Replacements in a minibinder against an LpdD-like protein

The target is an LpdD-like chaperone-like domain-containing protein from Eubacteriales.

Target sequence: MDLEVKVGSAPCAVRLILTTTQGRGLCGFLTGGEAHVGGVAYAVPRPKSSGEGLIADLSTICGPGHKDVYAAQTVAKQLCLATNETVCICAGLHLDHASQAQIKEMMDNCTQAAQQAAEAYKKMGGQ

Starting binder sequence: SSAEERAALRRGFRRLIRKIEAKIREVERKYRKTGDKILLLDLRHLRQLLRWVKEEMNSPFALMIFEMAYEFYKEDYGDDFGIEDNN

Modelled complex:
């Protein structure tokens, strides 16, 4: 089953499509502007050594540009910690001649998209 | 100014690097003392974070990277209180 979350408005809108597996992991495609395959992040939850809470062990694959992997990392970690599931996120975010403010807005929108997706997933009874 | 902002950002990165390096030394000591293998996962994670921070501090995206790395570190290790104080 897929979840779809859209956050923000043009030109900084982002879209997250998240495929679920009934508690055996989440796989998502995070896009904004001109969609593509730019970077991948894989997050695996484990207990903190302190005994309270979770930590996400991240692995990344970076395409020609580095910025997509930063978005993938943020979203994969956030979903992993919120759901206690392994998460894989592919990200492709592109805006021609983006200002630093637009890049920040897109990243904030990615964080919001992950939050909304986690909330929607929990309402479905997913864990 | 832009120069002041860049200098402040560089100081922030150095401070974060020192925190991560100190945490690595602390976790190494705990591992030598206890042999607890979950601490090897923490070392791998911390060393990965340290490498990333050092590689990216001169990046055009340095401010964004600093904010991300700081939040990652704080979230993952900011509440290790009992473990740090007594062993």
């Amino acid at each position: 089953m897929d979840l779809e979350v859209k956050v923000g408005s043009a030109p900084c809108a982002v879209r997250l499509i998240l495929t679920t597996t009934q508690g055996r992991g989440l796989c998502g495609f995070l896009t904004g502007g001109e969609a593509h395959v730019g970077g991948v992040a894989y997050a695996v939850p484990r207990p903190k050594s302190s005994g309270e809470g979770l930590i996400a062990d991240l692995s990344t694959i970076c395409g020609p540009g580095h910025k997509d992997v930063y978005a993938a990392q943020t979203v994969a970690k956030q979903l992993c910690l919120a759901t206690n599931e392994t998460v894989c996120i592919c990200a492709g975010l592109h805006l021609d001649h983006a200002s630093q403010a637009q890049i920040k807005e897109m990243m904030d929108n990615c964080t919001q998209a992950a939050q909304q997706a986690a909330e929607a997933y929990k309402k479905m009874g997913g864990q | 100014s832009s120069a002041e902002e860049r200098a402040a950002l560089r100081r922030g990165f150095r401070r974060l690097i020192r925190k991560i390096e100190a945490k690595i030394r602390e976790v190494e000591r705990k591992y030598r003392k206890t042999g607890d293998k979950i601490l090897l996962l923490d070392l791998r994670h911390l060393r990965q974070l340290l490498r990333w921070v050092k590689e990216e501090m001169n990046s055009p995206f340095a401010l964004m990277i600093f904010e991300m790395a700081y939040e990652f570190y704080k979230e993952d290790y900011g509440d290790d209180f009992g473990i740090e104080d007594n062993n």

Every structure and outcome below is a computational prediction, and nothing has been measured in a laboratory.

Q: What do Leu41Tyr, Met64Leu, Asp76Lys and Asp80Asn together do to the starting binder?

A: Predicted binding is much weaker, and the starting design remains the incumbent. Originally, binder Leu41 lies against target Arg46, Met64 rests on target Tyr70 and Met107, and Asp76 forms a salt bridge with target Lys77. The variant cannot be placed reliably. A lysine facing Lys77 would plausibly be repelled, but no single replacement can be blamed.

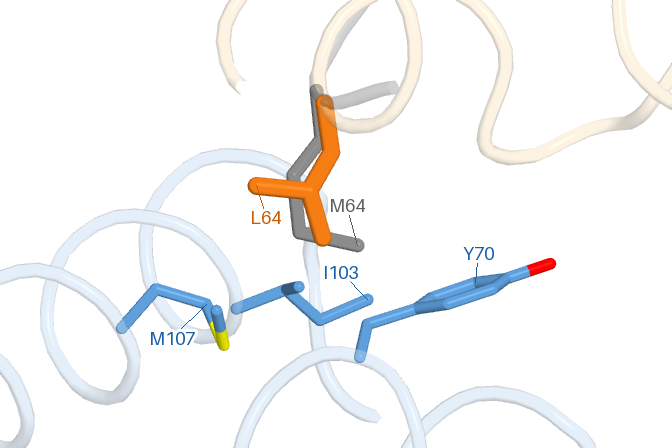
Met64Leu is laid onto the earlier pose beside target Tyr70, Ile103 and Met107, with the old side chain gray, the new one orange and target residues blue. In every panel, a dashed line is a polar contact in that particular model; some don't hold up in repeat predictions, and the text doesn't count them.

Q: How does Met64Gln, in the binder's third helix, fare alone?

A: It weakens predicted binding and is dropped. Methionine fits against target Tyr70 and Met107, whereas glutamine only grazes target Ile103. The two side chains are similar in length, so the likely trouble is a polar amide on a greasy patch.

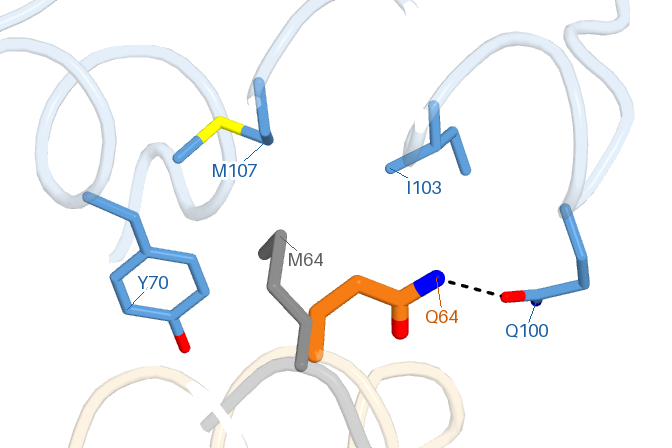
Met64Gln is shown with target Tyr70, Gln100, Ile103 and Met107.

Q: What follows from His45Asn in the binder's second helix?

A: Predicted binding is stronger, and this design becomes the incumbent. Histidine leans on target Ile55, while asparagine hydrogen bonds to target Asp57 on the same strand. The short amide seems well placed to donate to that carboxylate. Other contacts shift and may contribute: binder Arg44 gains a hydrogen bond to the backbone of target Leu58, although binder Leu41 loses its backbone bond to target Arg46.

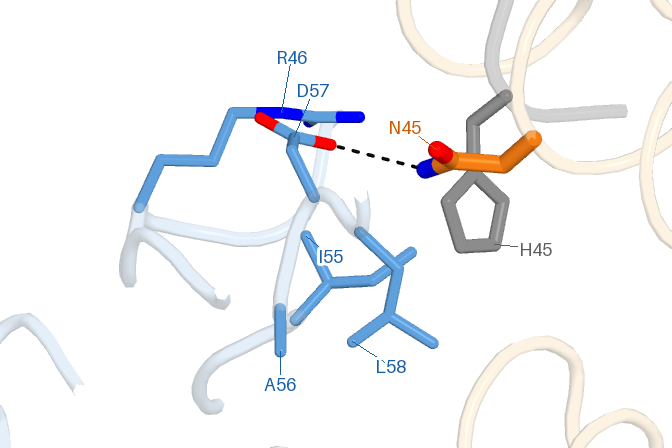
His45Asn appears beside target Ile55, Ala56, Asp57 and Leu58.

Q: Asp76Glu lengthens an acidic side chain in the third helix. What is the effect?

A: The design is predicted to bind much more weakly and is set aside. Glutamate keeps aspartate's contact with target Ile55 and its salt bridge to Lys77, even adding a hydrogen bond to the backbone of target Ala56. Elsewhere, binder Ile38 loses target Arg46 and binder Phe72 loses target Leu58. The extra length may nudge the helices out of place, though the contacts do not fully explain so large a loss.

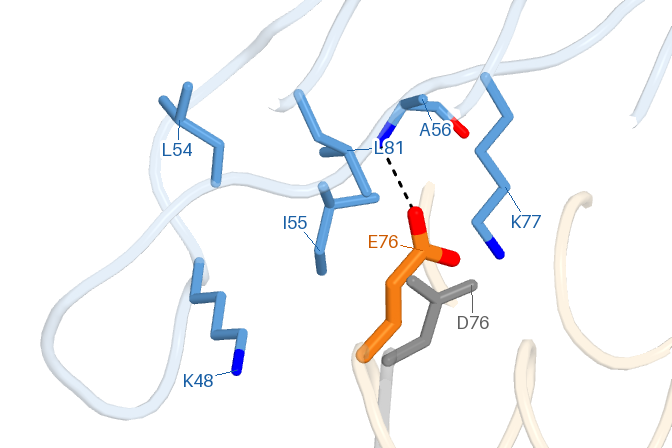
Asp76Glu is shown among target Ile55, Ala56, Lys77 and Leu81.

Q: What does Ile38Val do in the second helix?

A: Predicted binding is essentially unchanged, so the incumbent keeps isoleucine. Both branched side chains lie against target Arg46, suggesting that this contact does not need isoleucine's additional carbon.

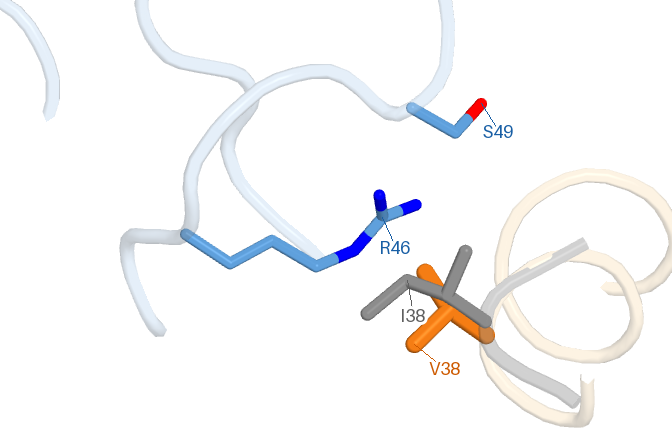
Ile38Val is drawn with target Arg46 and Ser49.

Q: How does a design with Lys33Glu, Asn45Arg, Glu67Arg and Phe72Leu compare?

A: Its predicted binding is far weaker, and the incumbent stands. Beforehand, binder Asn45 bonds to target Asp57, Phe72 spans target Leu58, Gln73, Thr74 and Lys77, and Glu67 brushes target Lys104; binder Lys33 has no lasting contact. No trustworthy arrangement emerges for the variant. Arginine might crowd position 45 or repel Lys104 from position 67, but these effects cannot be separated.

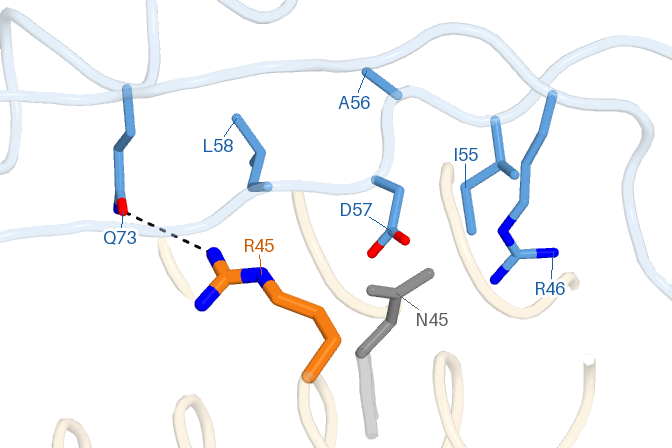
Asn45Arg is shown near target Ile55, Asp57, Leu58 and Gln73.

Q: Glu55Arg reverses a charge on the second helix. What happens?

A: Predicted binding stays about the same, and the replacement is not kept. Neither side chain touches the target consistently, which may explain why the charge matters so little.

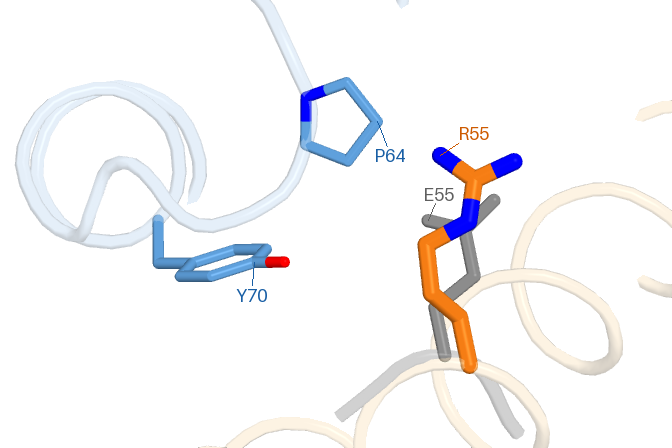
Glu55Arg appears with target Pro64 and Tyr70.

Q: What is the result of Asn45Ala?

A: Much weaker predicted binding results, so asparagine stays. Alanine's methyl group cannot hydrogen bond to target Asp57 and finds no other steady partner. Because this replacement is made alone, it supports the idea that the polar link to the target strand is important.

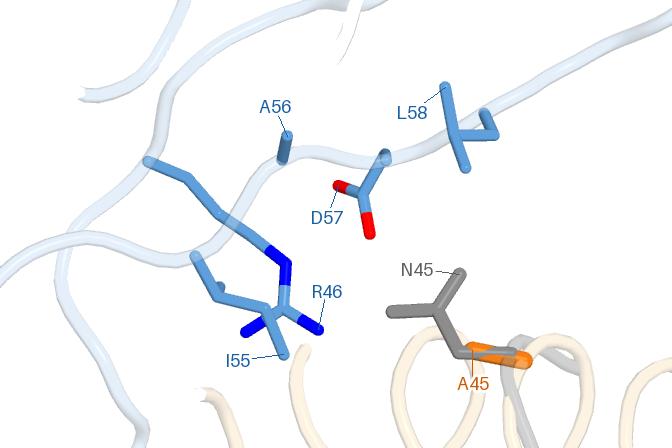
Asn45Ala is drawn beside target Ile55, Asp57 and Leu58.

Q: What comes of combining Asp42Tyr, Asn45Arg, Glu67Gln and Phe72Leu?

A: Predicted binding is far weaker, and none is retained. In the incumbent, binder Asp42 forms a salt bridge with target Arg46 and a hydrogen bond with target Ser49. Tyrosine lacks the charge for that bridge, and the contacts of binder Asn45 and Phe72 are also at risk. With no dependable placement for the variant, the cause remains uncertain.

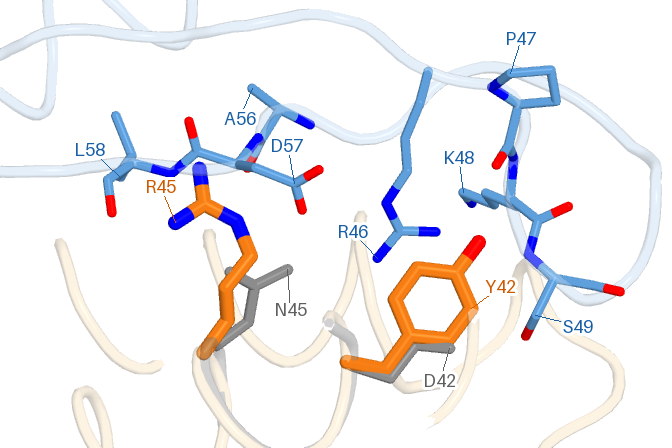
Asp42Tyr and Asn45Arg are laid onto the earlier pose near target Arg46, Ser49 and Asp57.

Q: Trp52Thr puts a small polar residue in place of a large ring in the second helix. How does it fare?

A: It strengthens predicted binding and joins Asn45 in the incumbent. Both tryptophan and threonine sit against target Tyr70, so the contacts offer no direct explanation. One possibility is that the indole is bulkier than this site comfortably accommodates, since several other binder residues surround the same tyrosine.

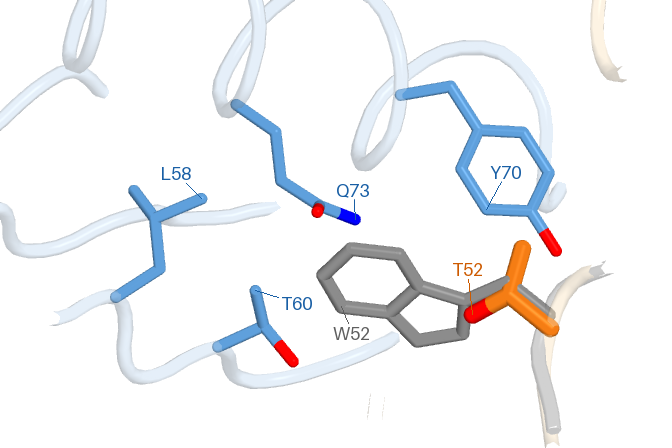
Trp52Thr is shown with target Leu58, Thr60, Tyr70 and Gln73.

Q: What does Tyr77Phe do in the third helix?

A: Predicted binding holds level, and tyrosine stays. Either ring rests on target Ile55, so the hydroxyl seems dispensable.

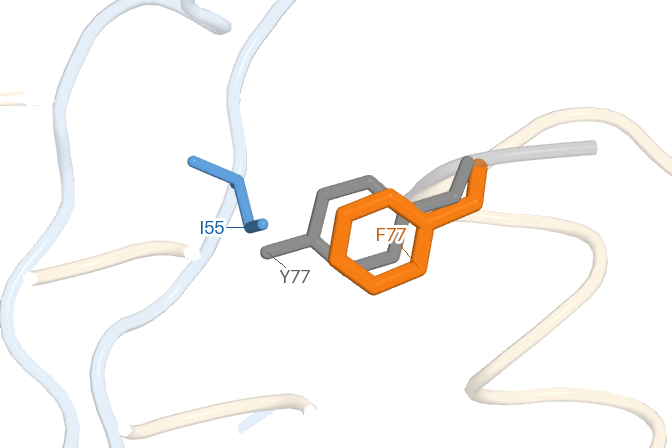
Tyr77Phe appears beside target Ile55.

Q: How do Lys30Arg, Lys33Glu, Phe61Tyr and Phe72Asn fare together?

A: They leave predicted binding about the same and are not adopted. Binder Arg30 only skims target Ser49, and position 33 still has no steady partner. In the binder's loop, Tyr61 keeps phenylalanine's contacts with target Lys67 and Ile103, as suits a similar ring. Binder Asn72 retains only target Lys77, while binder Met68 gains target Gln73.

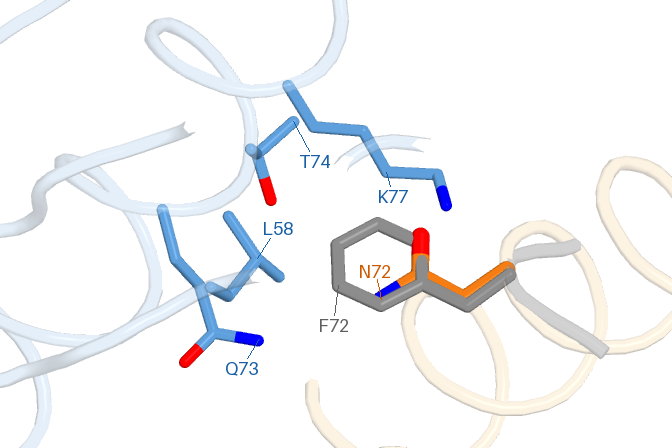
Phe72Asn is drawn with target Leu58, Gln73, Thr74 and Lys77.

Q: What is the effect of Phe72Asn alone?

A: There is little change in predicted binding, and the incumbent keeps phenylalanine. Asparagine gives up target Leu58, Gln73 and Thr74 but still meets Lys77. Binder Met68 again picks up target Gln73, perhaps compensating. The ring apparently matters less than its broad contact suggests.

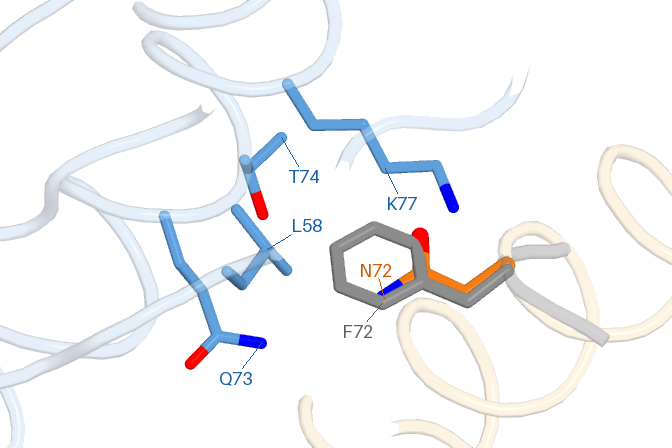
Phe72Asn is shown among target Leu58, Gln73, Thr74 and Lys77.

Q: Met64Leu, Met68Lys, Glu75Pro and Asp76Glu all fall in the third helix. What follows?

A: Predicted binding weakens greatly, so the design is dropped. Both binder methionines previously rest on target Tyr70, and the backbone of binder Glu75 bonds to target Lys48. The variant's position is too uncertain to assign contacts. Proline may distort the helix and lysine brings charge to a hydrophobic contact, but Asp76Glu alone was already costly in an earlier design.

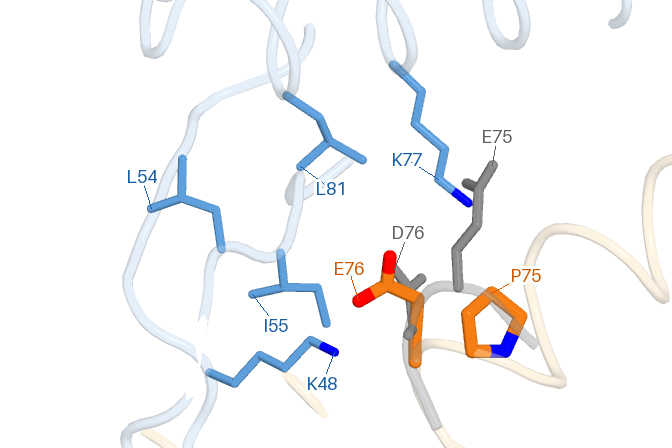
Asp76Glu and Glu75Pro appear with target Lys48, Ile55, Lys77 and Leu81.

Q: What happens with Arg44Phe, Glu56Ala, Met64His and Phe72Ala?

A: This design has much weaker predicted binding, and the incumbent remains. Phenylalanine cannot make binder Arg44's hydrogen bonds to target Ser59 and the Leu58 backbone. Binder Ala56 loses glutamate's hydrogen bond to target Tyr70, His64 keeps only target Met107, and Ala72 scarcely reaches target Lys77. Polar and hydrophobic contacts vanish together, so their shares are unknown.

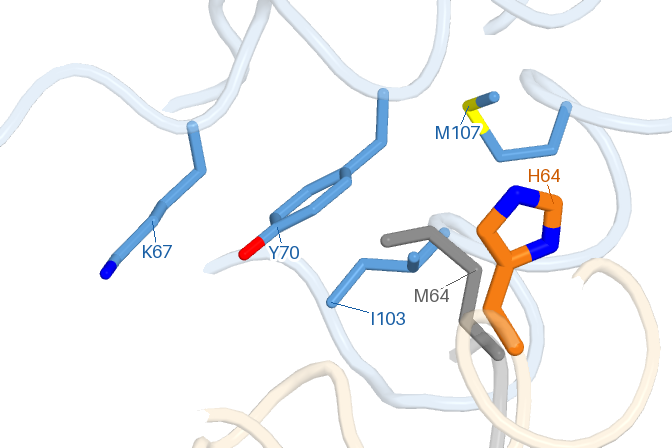
Met64His is drawn beside target Lys67, Tyr70, Ile103 and Met107.

Q: What does Glu55Arg do now that the binder carries Thr52?

A: Predicted binding is again about the same, and glutamate stays. Arginine now hydrogen bonds to target Tyr70, where glutamate has no lasting contact. An added bond from a long, flexible side chain need not bring a net gain.

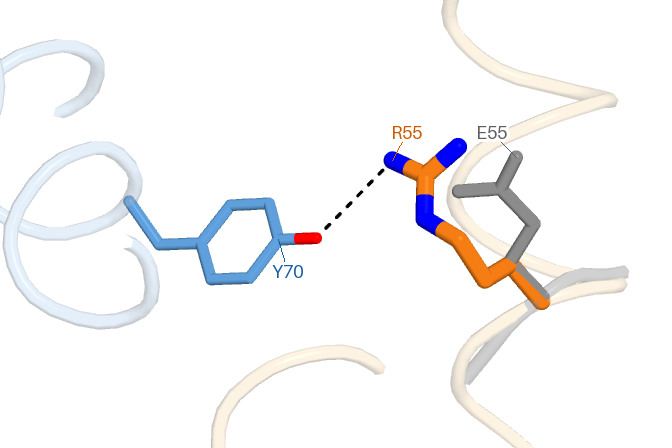
Glu55Arg is shown with target Tyr70.

Q: How does the combination of Ile38Val, Leu39Tyr, Thr52Gln and Ile65Val compare?

A: Predicted binding is stronger, and all four enter the incumbent. Binder Val38 keeps target Arg46 and adds Ser49, and Tyr39 lies against that serine, which leucine only brushes. Binder Gln52 stays on target Tyr70 while its amide reaches a hydrogen bond with target Gln73. Binder Val65 preserves the contact with target Tyr70, and Met68 gains target Gln73. Both fuller packing and the new bond could contribute.

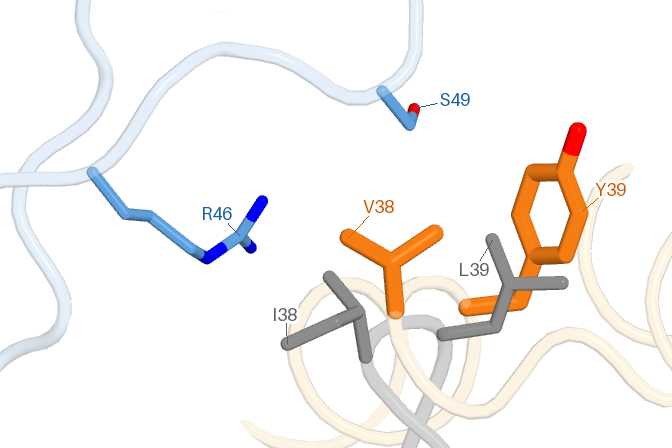
Ile38Val and Leu39Tyr appear with target Arg46 and Ser49.

Q: Gln52Trp restores the starting residue. What is the result?

A: Predicted binding becomes weaker, so glutamine is kept. Tryptophan touches target Tyr70 and Gln73 but loses the hydrogen bond. Binder Pro60, Met64 and Met68 also lose target Gln100, Lys67 and Gln73, respectively. As with Trp52Thr, this suggests that the large ring keeps its neighbors from settling against the target.

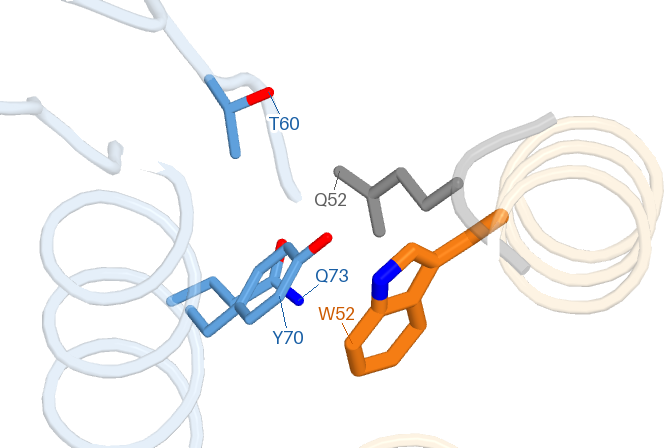
Gln52Trp is drawn with target Thr60, Tyr70 and Gln73.

Q: What do Phe61Leu, Met64Phe, Met68Leu and Phe72Leu do together?

A: They weaken predicted binding and are discarded. Binder Leu61 trades target Ile103 for His66 and Tyr70, and Phe64 loses target Lys67 and Ile103. Binder Leu68 keeps only target Tyr70, and Leu72 only target Lys77. The salt bridge from binder Glu67 to target Lys104 also disappears. All four positions remain hydrophobic, so shape probably matters too.

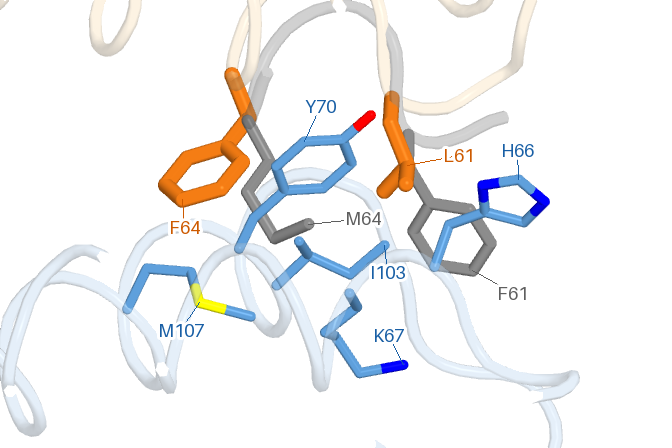
Met64Phe and Phe61Leu are shown among target His66, Lys67, Tyr70, Ile103 and Met107.

The best design overall carries Ile38Val, Leu39Tyr, His45Asn, Trp52Gln and Ile65Val. Its predicted binding is far stronger than the starting binder's, and its interface is modelled with confidence.

Final binder sequence: SSAEERAALRRGFRRLIRKIEAKIREVERKYRKTGDKVYLLDLRNLRQLLRQVKEEMNSPFALMVFEMAYEFYKEDYGDDFGIEDNN

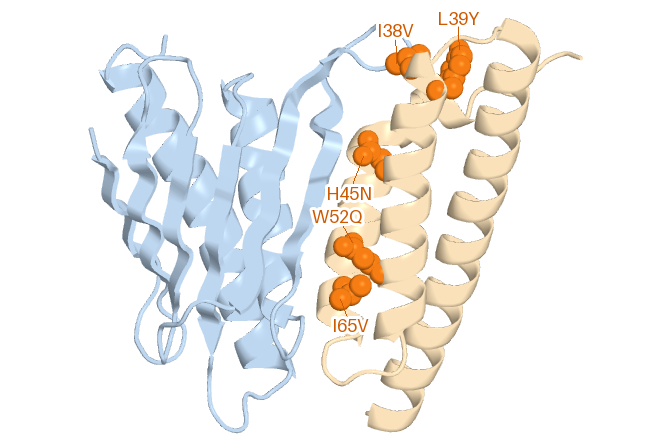
The final complex shows the target in pale blue and the binder in pale orange, with side chains that differ from the start as orange spheres.

Against this target, the predictions favor polar side chains along its strands. The clearest case is asparagine at binder position 45, bonded to target Asp57. Binder Asp42, Arg44 and Gln48 add modelled links to target Arg46, Ser59 and Leu58, though none is tested alone. Along the target's helices, the predictions favor hydrophobic methionine at binder position 64, glutamine or threonine at 52 beside target Tyr70, and short, acidic aspartate at 76 facing target Lys77. Binder positions 38, 55, 72 and 77 tolerate the single replacements tried. The predictions argue against alanine at 45, tryptophan at 52, glutamine at 64 and even the seemingly conservative glutamate at 76.